Residue replacements in a minibinder against an AsnC family transcriptional regulator

The target is an AsnC family transcriptional regulator from unclassified Candidatus Omnitrophota.

Target sequence: MKLSTKSTYGLRAMVNIALEQKKGAVSIKEISKKENISSVYLEQLLNKLRREDLVKSVRGPTGGYVLSRKPDDITVKDIVKTLEGSIAPVDCATGREGRRTVCNKNKNCAARIAWTKLAKAIDDCLKSVTLADLCGKK

Starting binder sequence: SDDDDDDDDDRSLRKMKKEAKAIADAMKESGKGNPKVEKLLQKLEETGDPDEAMDIFAAILEIVMNDDDDEDDG

In silico complex, binder last:
Amino acid sequence: MKLSTKSTYGLRAMVNIALEQKKGAVSIKEISKKENISSVYLEQLLNKLRREDLVKSVRGPTGGYVLSRKPDDITVKDIVKTLEGSIAPVDCATGREGRRTVCNKNKNCAARIAWTKLAKAIDDCLKSVTLADLCGKK
Amino acid sequence: SDDDDDDDDDRSLRKMKKEAKAIADAMKESGKGNPKVEKLLQKLEETGDPDEAMDIFAAILEIVMNDDDDEDDG
Repeated sequence: MKLSTKSTYGLRAMVNIALEQKKGAVSIKEISKKENISSVYLEQLLNKLRREDLVKSVRGPTGGYVLSRKPDDITVKDIVKTLEGSIAPVDCATGREGRRTVCNKNKNCAARIAWTKLAKAIDDCLKSVTLADLCGKK
Repeated sequence: SDDDDDDDDDRSLRKMKKEAKAIADAMKESGKGNPKVEKLLQKLEETGDPDEAMDIFAAILEIVMNDDDDEDDG
């Protein structure tokens, strides 16, 4: 598994919104300037996050984005899964038989046992960190 | 309601392709052209999948941000 720039930029954008939304909706321009992320790229990230109800868009001259839920109710897993799709280390550890696996005996595969255990550890780790943790402790 | 999100995929692709090309062109004009960026731009221009386009665009941005070599004559 490799966490991509999508996840890093998405996390930074979400932290920015969480910190600034008390002053009103946070525009793409403000996030782009503060985080040094292309506005075009941010737009794509925010569209994915909005489709999964992690942010809401606010229209008008003071428009922008706000969180859909409190920062305490959004986990790093929520953000990463939205942007990466899957957080499993390999396809066969997706929690159901992966489409077109490299082997046809996944039920008793010893390697699958290890990868399933790793997938759970990753999942537990990402669920344990909230957006609020990123905003308040650092 | 919010159904315009699905209709924007083509616009999203065009915006990413345009921005990535502008970045690659600026690198070439400054004498910092990078063959990896050119290959990624070609892949980006060929894709019709917004998720693939986001991955490619991110790869280009990472190269640009890490293209601060200390010695361009070395």

All structures and effects on binding described here are predicted by computation, and none has been measured.

Round 1 tests D8E in the binder's first helix, where D8 has no lasting contact with the target. The replacement is predicted to be harmless but no real gain, and the starting design remains the running best. The longer glutamate reaches a salt bridge with target R50, which alone seems insufficient to matter.

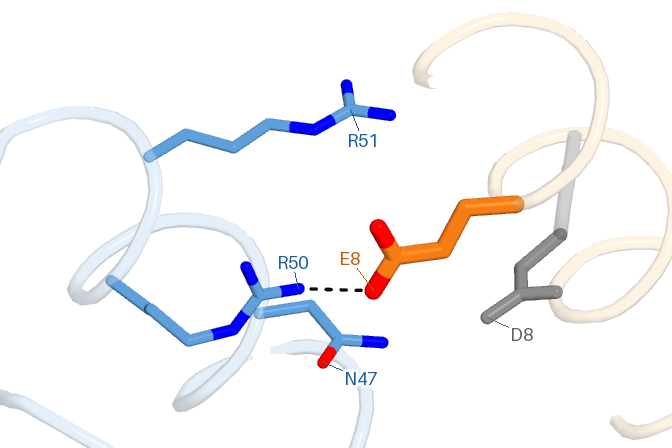
D8E near target N47, R50 and R51, with the old side chain in gray, the new one in orange and target residues in blue. Here and below, any dashes link polar atoms that lie close in one sampled model; the text follows the consensus of the predictions, so the two can differ.

Round 2 combines D8E with A58G in the third helix, where A58 rests against target T5 and Y41. The pair is predicted to boost binding, and both replacements enter the running best. E8 now pairs with target R50 and R51, G58 only grazes T5 and Y41, and binder M54 gains a backbone hydrogen bond to Y41. Since D8E alone changed little, losing the methyl group probably makes the difference, perhaps by letting the helix sit closer.

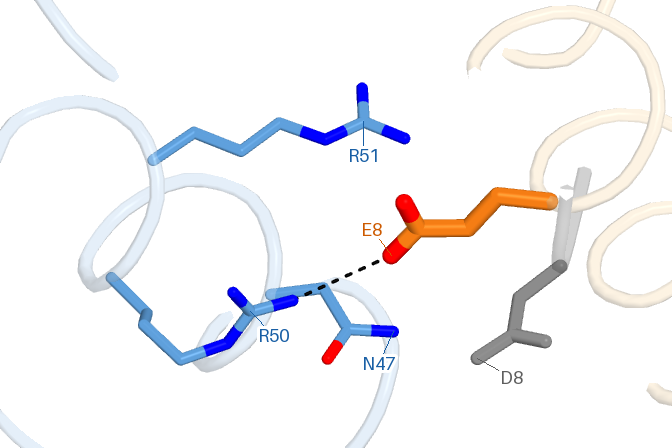
D8E beside target N47, R50 and R51.

Round 3 makes S12G, removing a first-helix serine that hydrogen bonds to target Q44. This design is predicted to bind more tightly and becomes the running best. G12 makes only faint contact with Q44, so room at this spot may be worth more than the hydrogen bond.

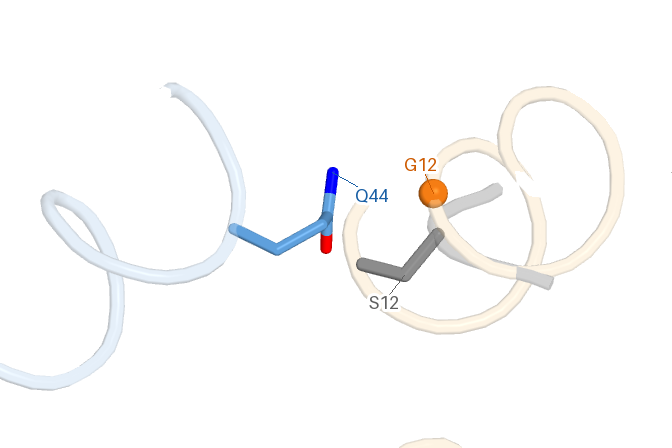
S12G next to target Q44.

Round 4 pairs E8D with M54K. E8 forms salt bridges with target R50 and R51, while M54, in the third helix, nestles among target K6, Y41, Q44, L45 and K48. The combination is expected to hurt and is dropped. The binder adopts a different pose, with D8 lacking a stable partner and K54 against target V15 and L134. A lysine plausibly suits neither the nonpolar part of the original pocket nor its flanking lysines, though either replacement could contribute.

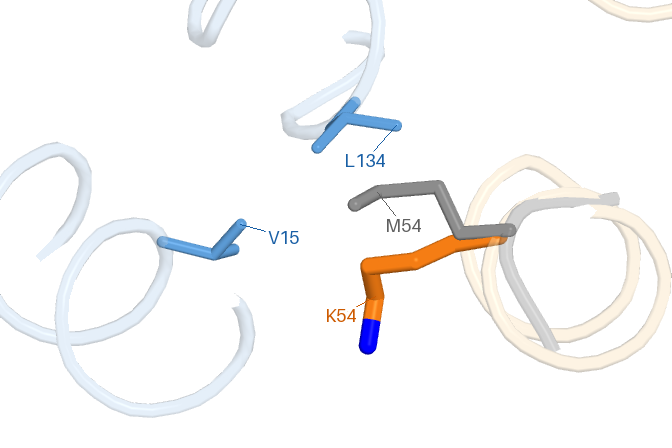
M54K with target V15 and L134, the old binder superimposed on the new pose.

Round 5 introduces L61V in the third helix, where the leucine lies against target S38 and Y41. The variant is much less likely to bind, by the model, and is discarded. V61 touches target Y9 instead, and a new salt bridge between binder D5 and target R51 does not compensate. The shorter, branched valine probably cannot cover Y41 as leucine does.

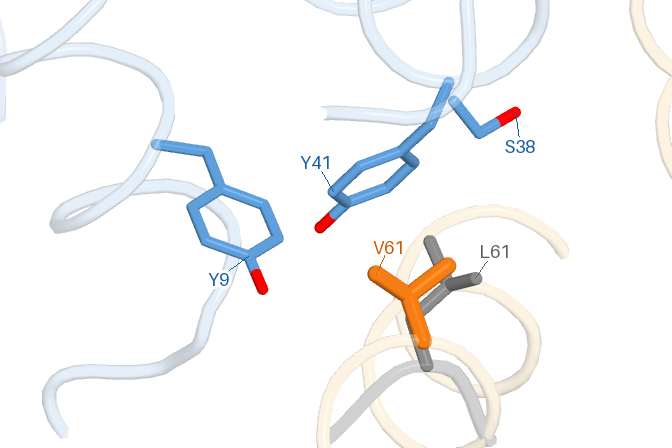
L61V among target Y9, S38 and Y41.

Round 6 makes D5G and M16F in the first helix, where D5 brushes target R51 and M16 leans on target Q44. Together they are predicted to be very harmful, and neither is kept. The model cannot place the binder with confidence. Glycine may loosen the helix or the rigid ring may fit poorly, but the effects cannot be separated.

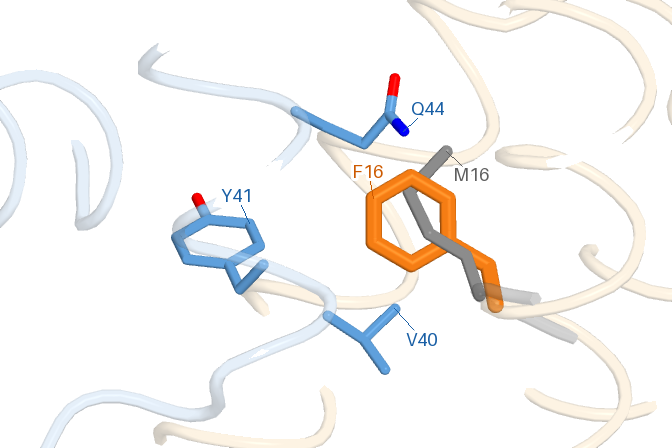
M16F with target V40, Y41 and Q44.

Round 7 tries D10R at a first-helix position with no consistent target contact. The replacement is predicted to be helpful and joins the running best. R10 also stays clear of the target, but binder D5 now packs against target R51, adding a salt bridge and a backbone hydrogen bond. The effect appears indirect, with a positive charge perhaps steadying this very acidic stretch of helix.

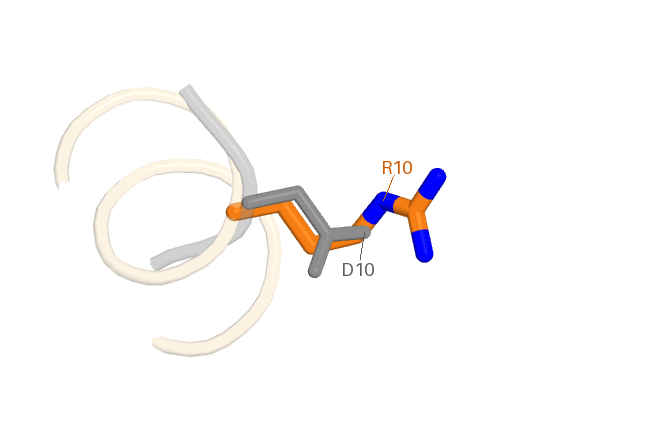
D10R, with no target residue near enough to show.

In round 8, G12V replaces the glycine that skims target Q44. The design is predicted to bind far more weakly, so glycine stays. V12 presses on Q44 and binder M16 gains contact with target V40, but D5 loses its packing and salt bridge with target R51, and E8 leaves target N47. The added bulk probably levers the helix away, consistent with glycine also outperforming serine.

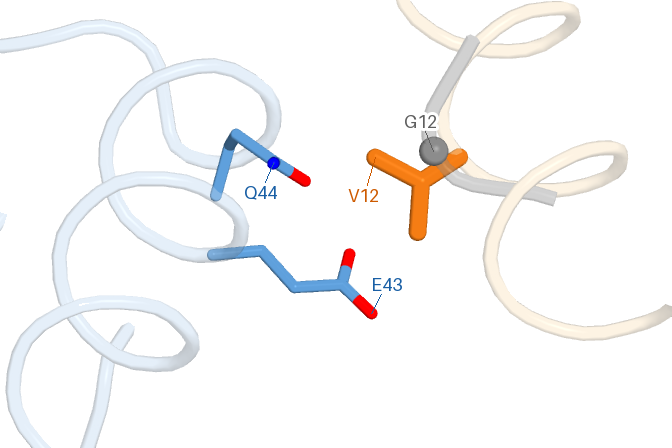
G12V beside target E43 and Q44.

Round 9 tests D72A in the binder's tail, which makes no regular contact through this residue. Predicted binding is essentially unchanged, and the running best stands. A72 is likewise free of the target. A close approach of like charges, binder D55 and target E84, disappears without evident benefit.

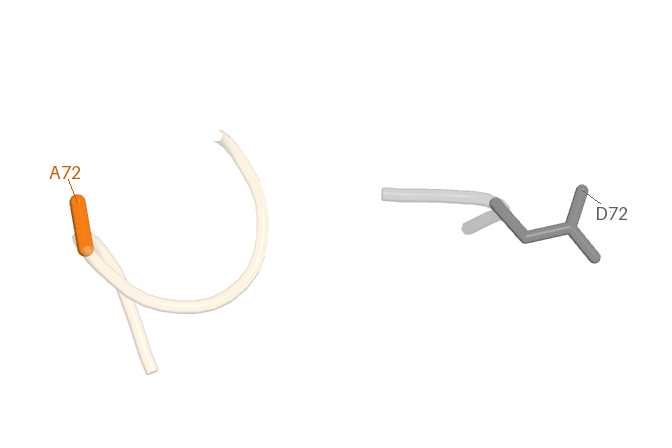
D72A, the old binder superimposed on the new pose, with no target residue in range.

Round 10 makes D3T at the start of the first helix, where D3 does not engage the target. The replacement is expected neither to help nor to hurt and is not retained. T3 finds no partner either, which probably explains the indifference.

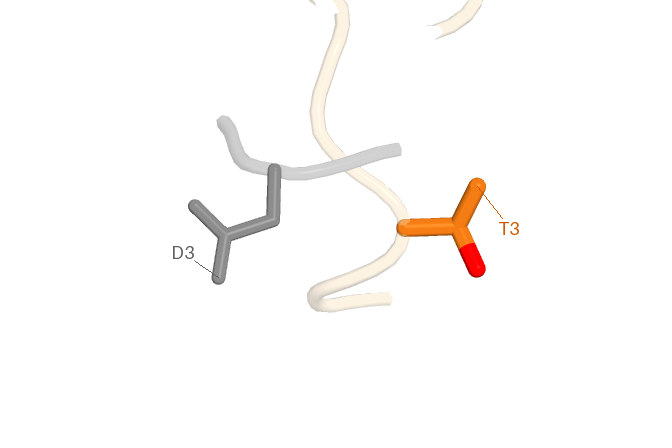
D3T, the old binder superimposed on the new pose, with no target residue nearby.

Round 11 combines D3T with D67V, late in the third helix, where the aspartate also lacks a stable target contact. The pair is predicted to be harmless, and the running best is unchanged. Both new residues stay off the interface, suggesting that these two charges are dispensable.

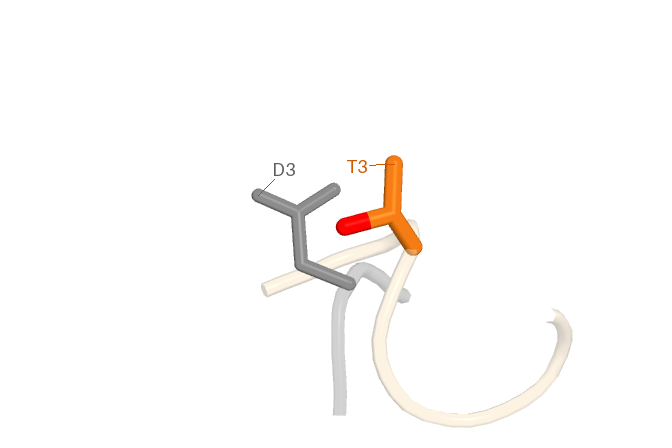
D3T, with no target residue close enough to draw.

Round 12 introduces M65L in the third helix, where methionine lightly touches target Y9 and N36. The variant is about as likely to bind, by the model, and is not adopted. L65 just grazes Y9, so this edge position seems to accept either nonpolar side chain.

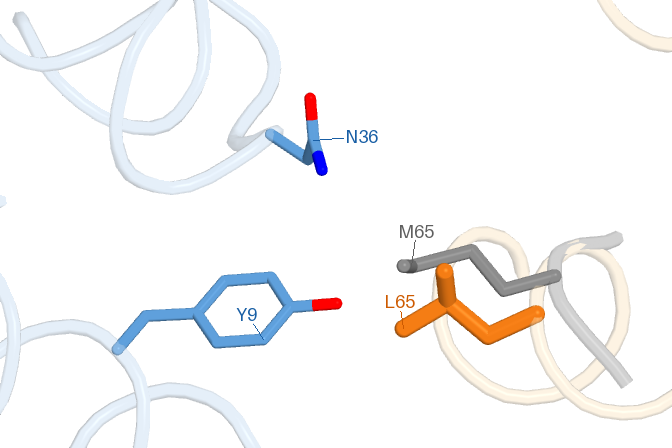
M65L near target Y9 and N36.

Round 13 tries K17R at a first-helix lysine with no persistent target contact. Predicted binding hardly moves, and lysine is kept. R17 preserves the charge and also misses the target. Binder M54 loses its backbone hydrogen bond to target Y41 and D55 is no longer near target E84, changes that may be minor or may offset each other.

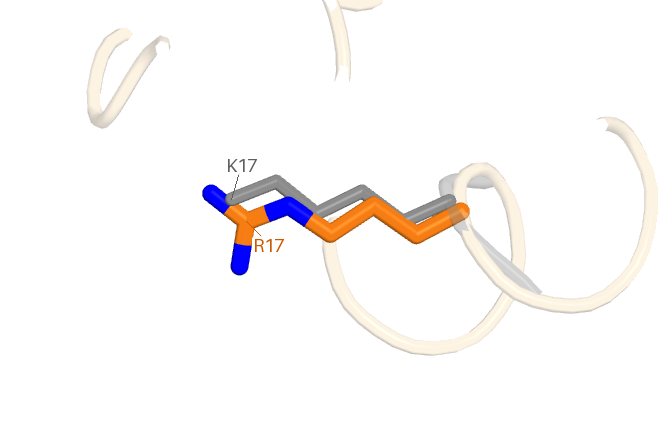
K17R, with no target residue within drawing range.

Round 14 makes M16E, replacing the methionine that lies on target Q44. This is predicted to diminish binding and is set aside. E16 still packs against Q44, so the contacts alone do not explain the loss. A charged group may be costlier to shield from water there than methionine is.

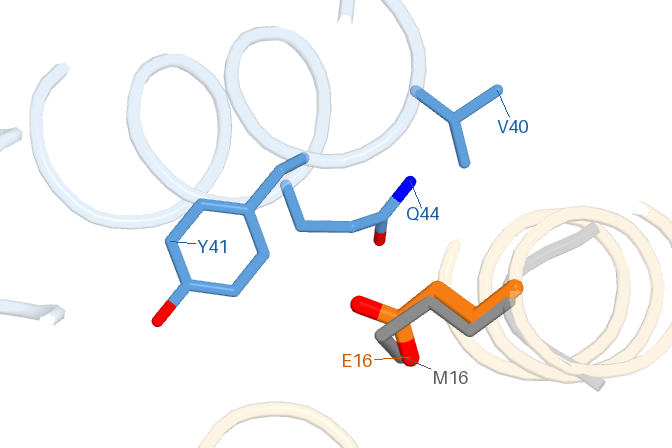
M16E with target V40, Y41 and Q44.

Round 15 pairs M16Y with M65I. M16 contacts target Q44, and M65 sits at the fringe of target Y9 and N36. The design is far less likely to bind, by the model, and is rejected. No reliable pose emerges. As in round 6, an aromatic ring at position 16 is a suspect, but neither round tests it alone.

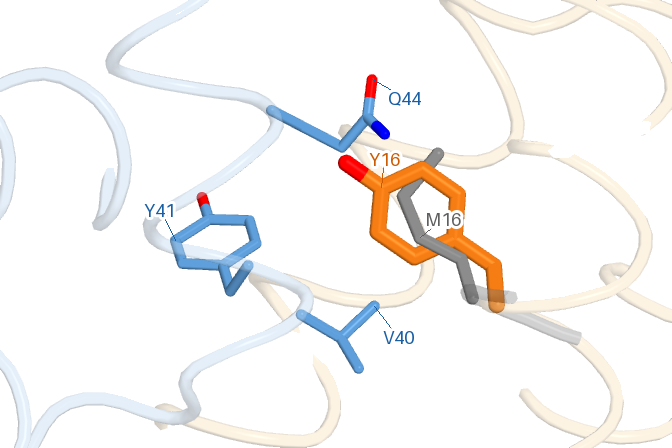
M16Y with target V40, Y41 and Q44.

Round 16 tests E8D alone, shortening a residue that packs on target N47 and forms salt bridges with R50 and R51. The replacement is expected to hurt, so E8 remains. D8 scarcely reaches the arginines despite its identical charge. Glutamate's extra length apparently matters in this design, although it made little difference in the starting one.

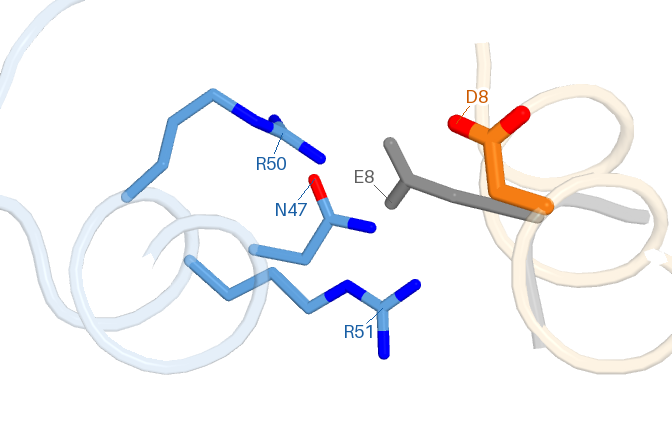
E8D facing target N47, R50 and R51.

Round 17 introduces G58Y, where the glycine backbone now hydrogen bonds to target T5. The variant is predicted to bind more weakly and is not carried forward. Y58 packs against target T5, Y9 and Y41, while binder M16 gains contact with target V40 and E19 a hydrogen bond to target S38. However, binder M54 loses its hold on target K48 and its backbone hydrogen bond to Y41. The ring probably displaces the helix from its closer fit.

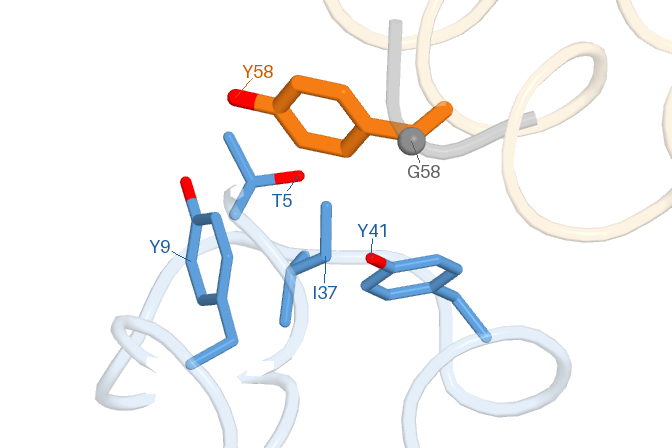
G58Y among target T5, Y9, I37 and Y41.

Round 18 combines E8Y and E19W in the first helix. E8 engages target N47, R50 and R51, and E19 rests on target V40. The pair is predicted to diminish binding greatly, leaving the running best in place. The binder's position becomes uncertain. Lost salt bridges and added bulk are both plausible causes, and the replacements cannot be judged separately.

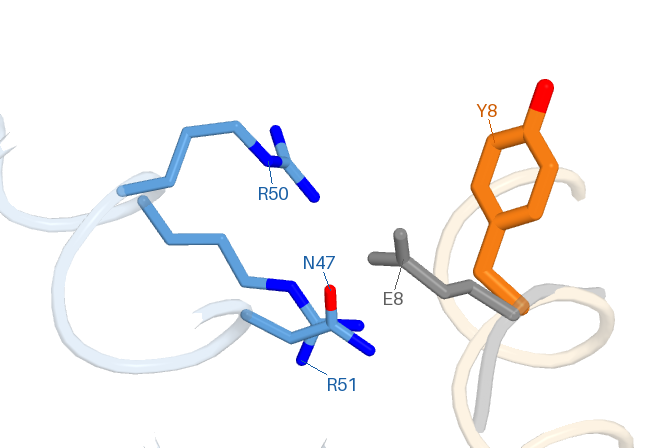
E8Y with target N47, R50 and R51, the variant superimposed on the earlier design's pose.

The best design overall comes from round 7 and carries D8E, D10R, S12G and A58G. It has a confidently modelled interface and is predicted to bind much more tightly than the starting design.

Final binder sequence: SDDDDDDEDRRGLRKMKKEAKAIADAMKESGKGNPKVEKLLQKLEETGDPDEAMDIFGAILEIVMNDDDDEDDG

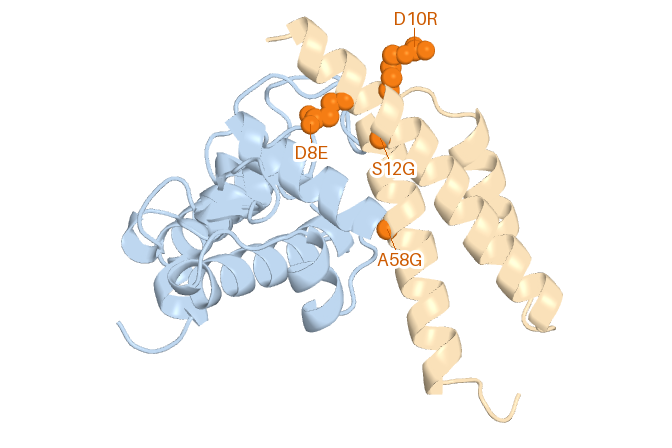
The whole final complex, with the target in pale blue, the binder in pale orange and side chains that differ from the start as orange spheres.

The predictions favor two binder helices lying close against the target around Y41 and Q44. Nonpolar M54, F57 and L61 cover target Y41, and uncharged, flexible M16 lies on Q44. Glycine is the preferred residue among those tried at positions 12 and 58, apparently to allow that close approach. Acidic D5, E8 and D9 meet target R51, with glutamate's length letting E8 also reach R50, and R10 seems to assist indirectly. Binder D51, D55 and K15 pair with target K48, K6 and E43, respectively, and E62 hydrogen bonds to target T5, though these positions and F57 are untested.

The predictions disfavor bulk at binder positions 12 and 58, shortening at 8 or 61, and a negative charge at 16. Lysine at 54 and aromatic rings at 8, 16 or 19 also warrant caution, although they appear only in paired replacements. Positions 3, 17, 67 and 72, along with leucine at 65, look tolerant but offer no predicted gain.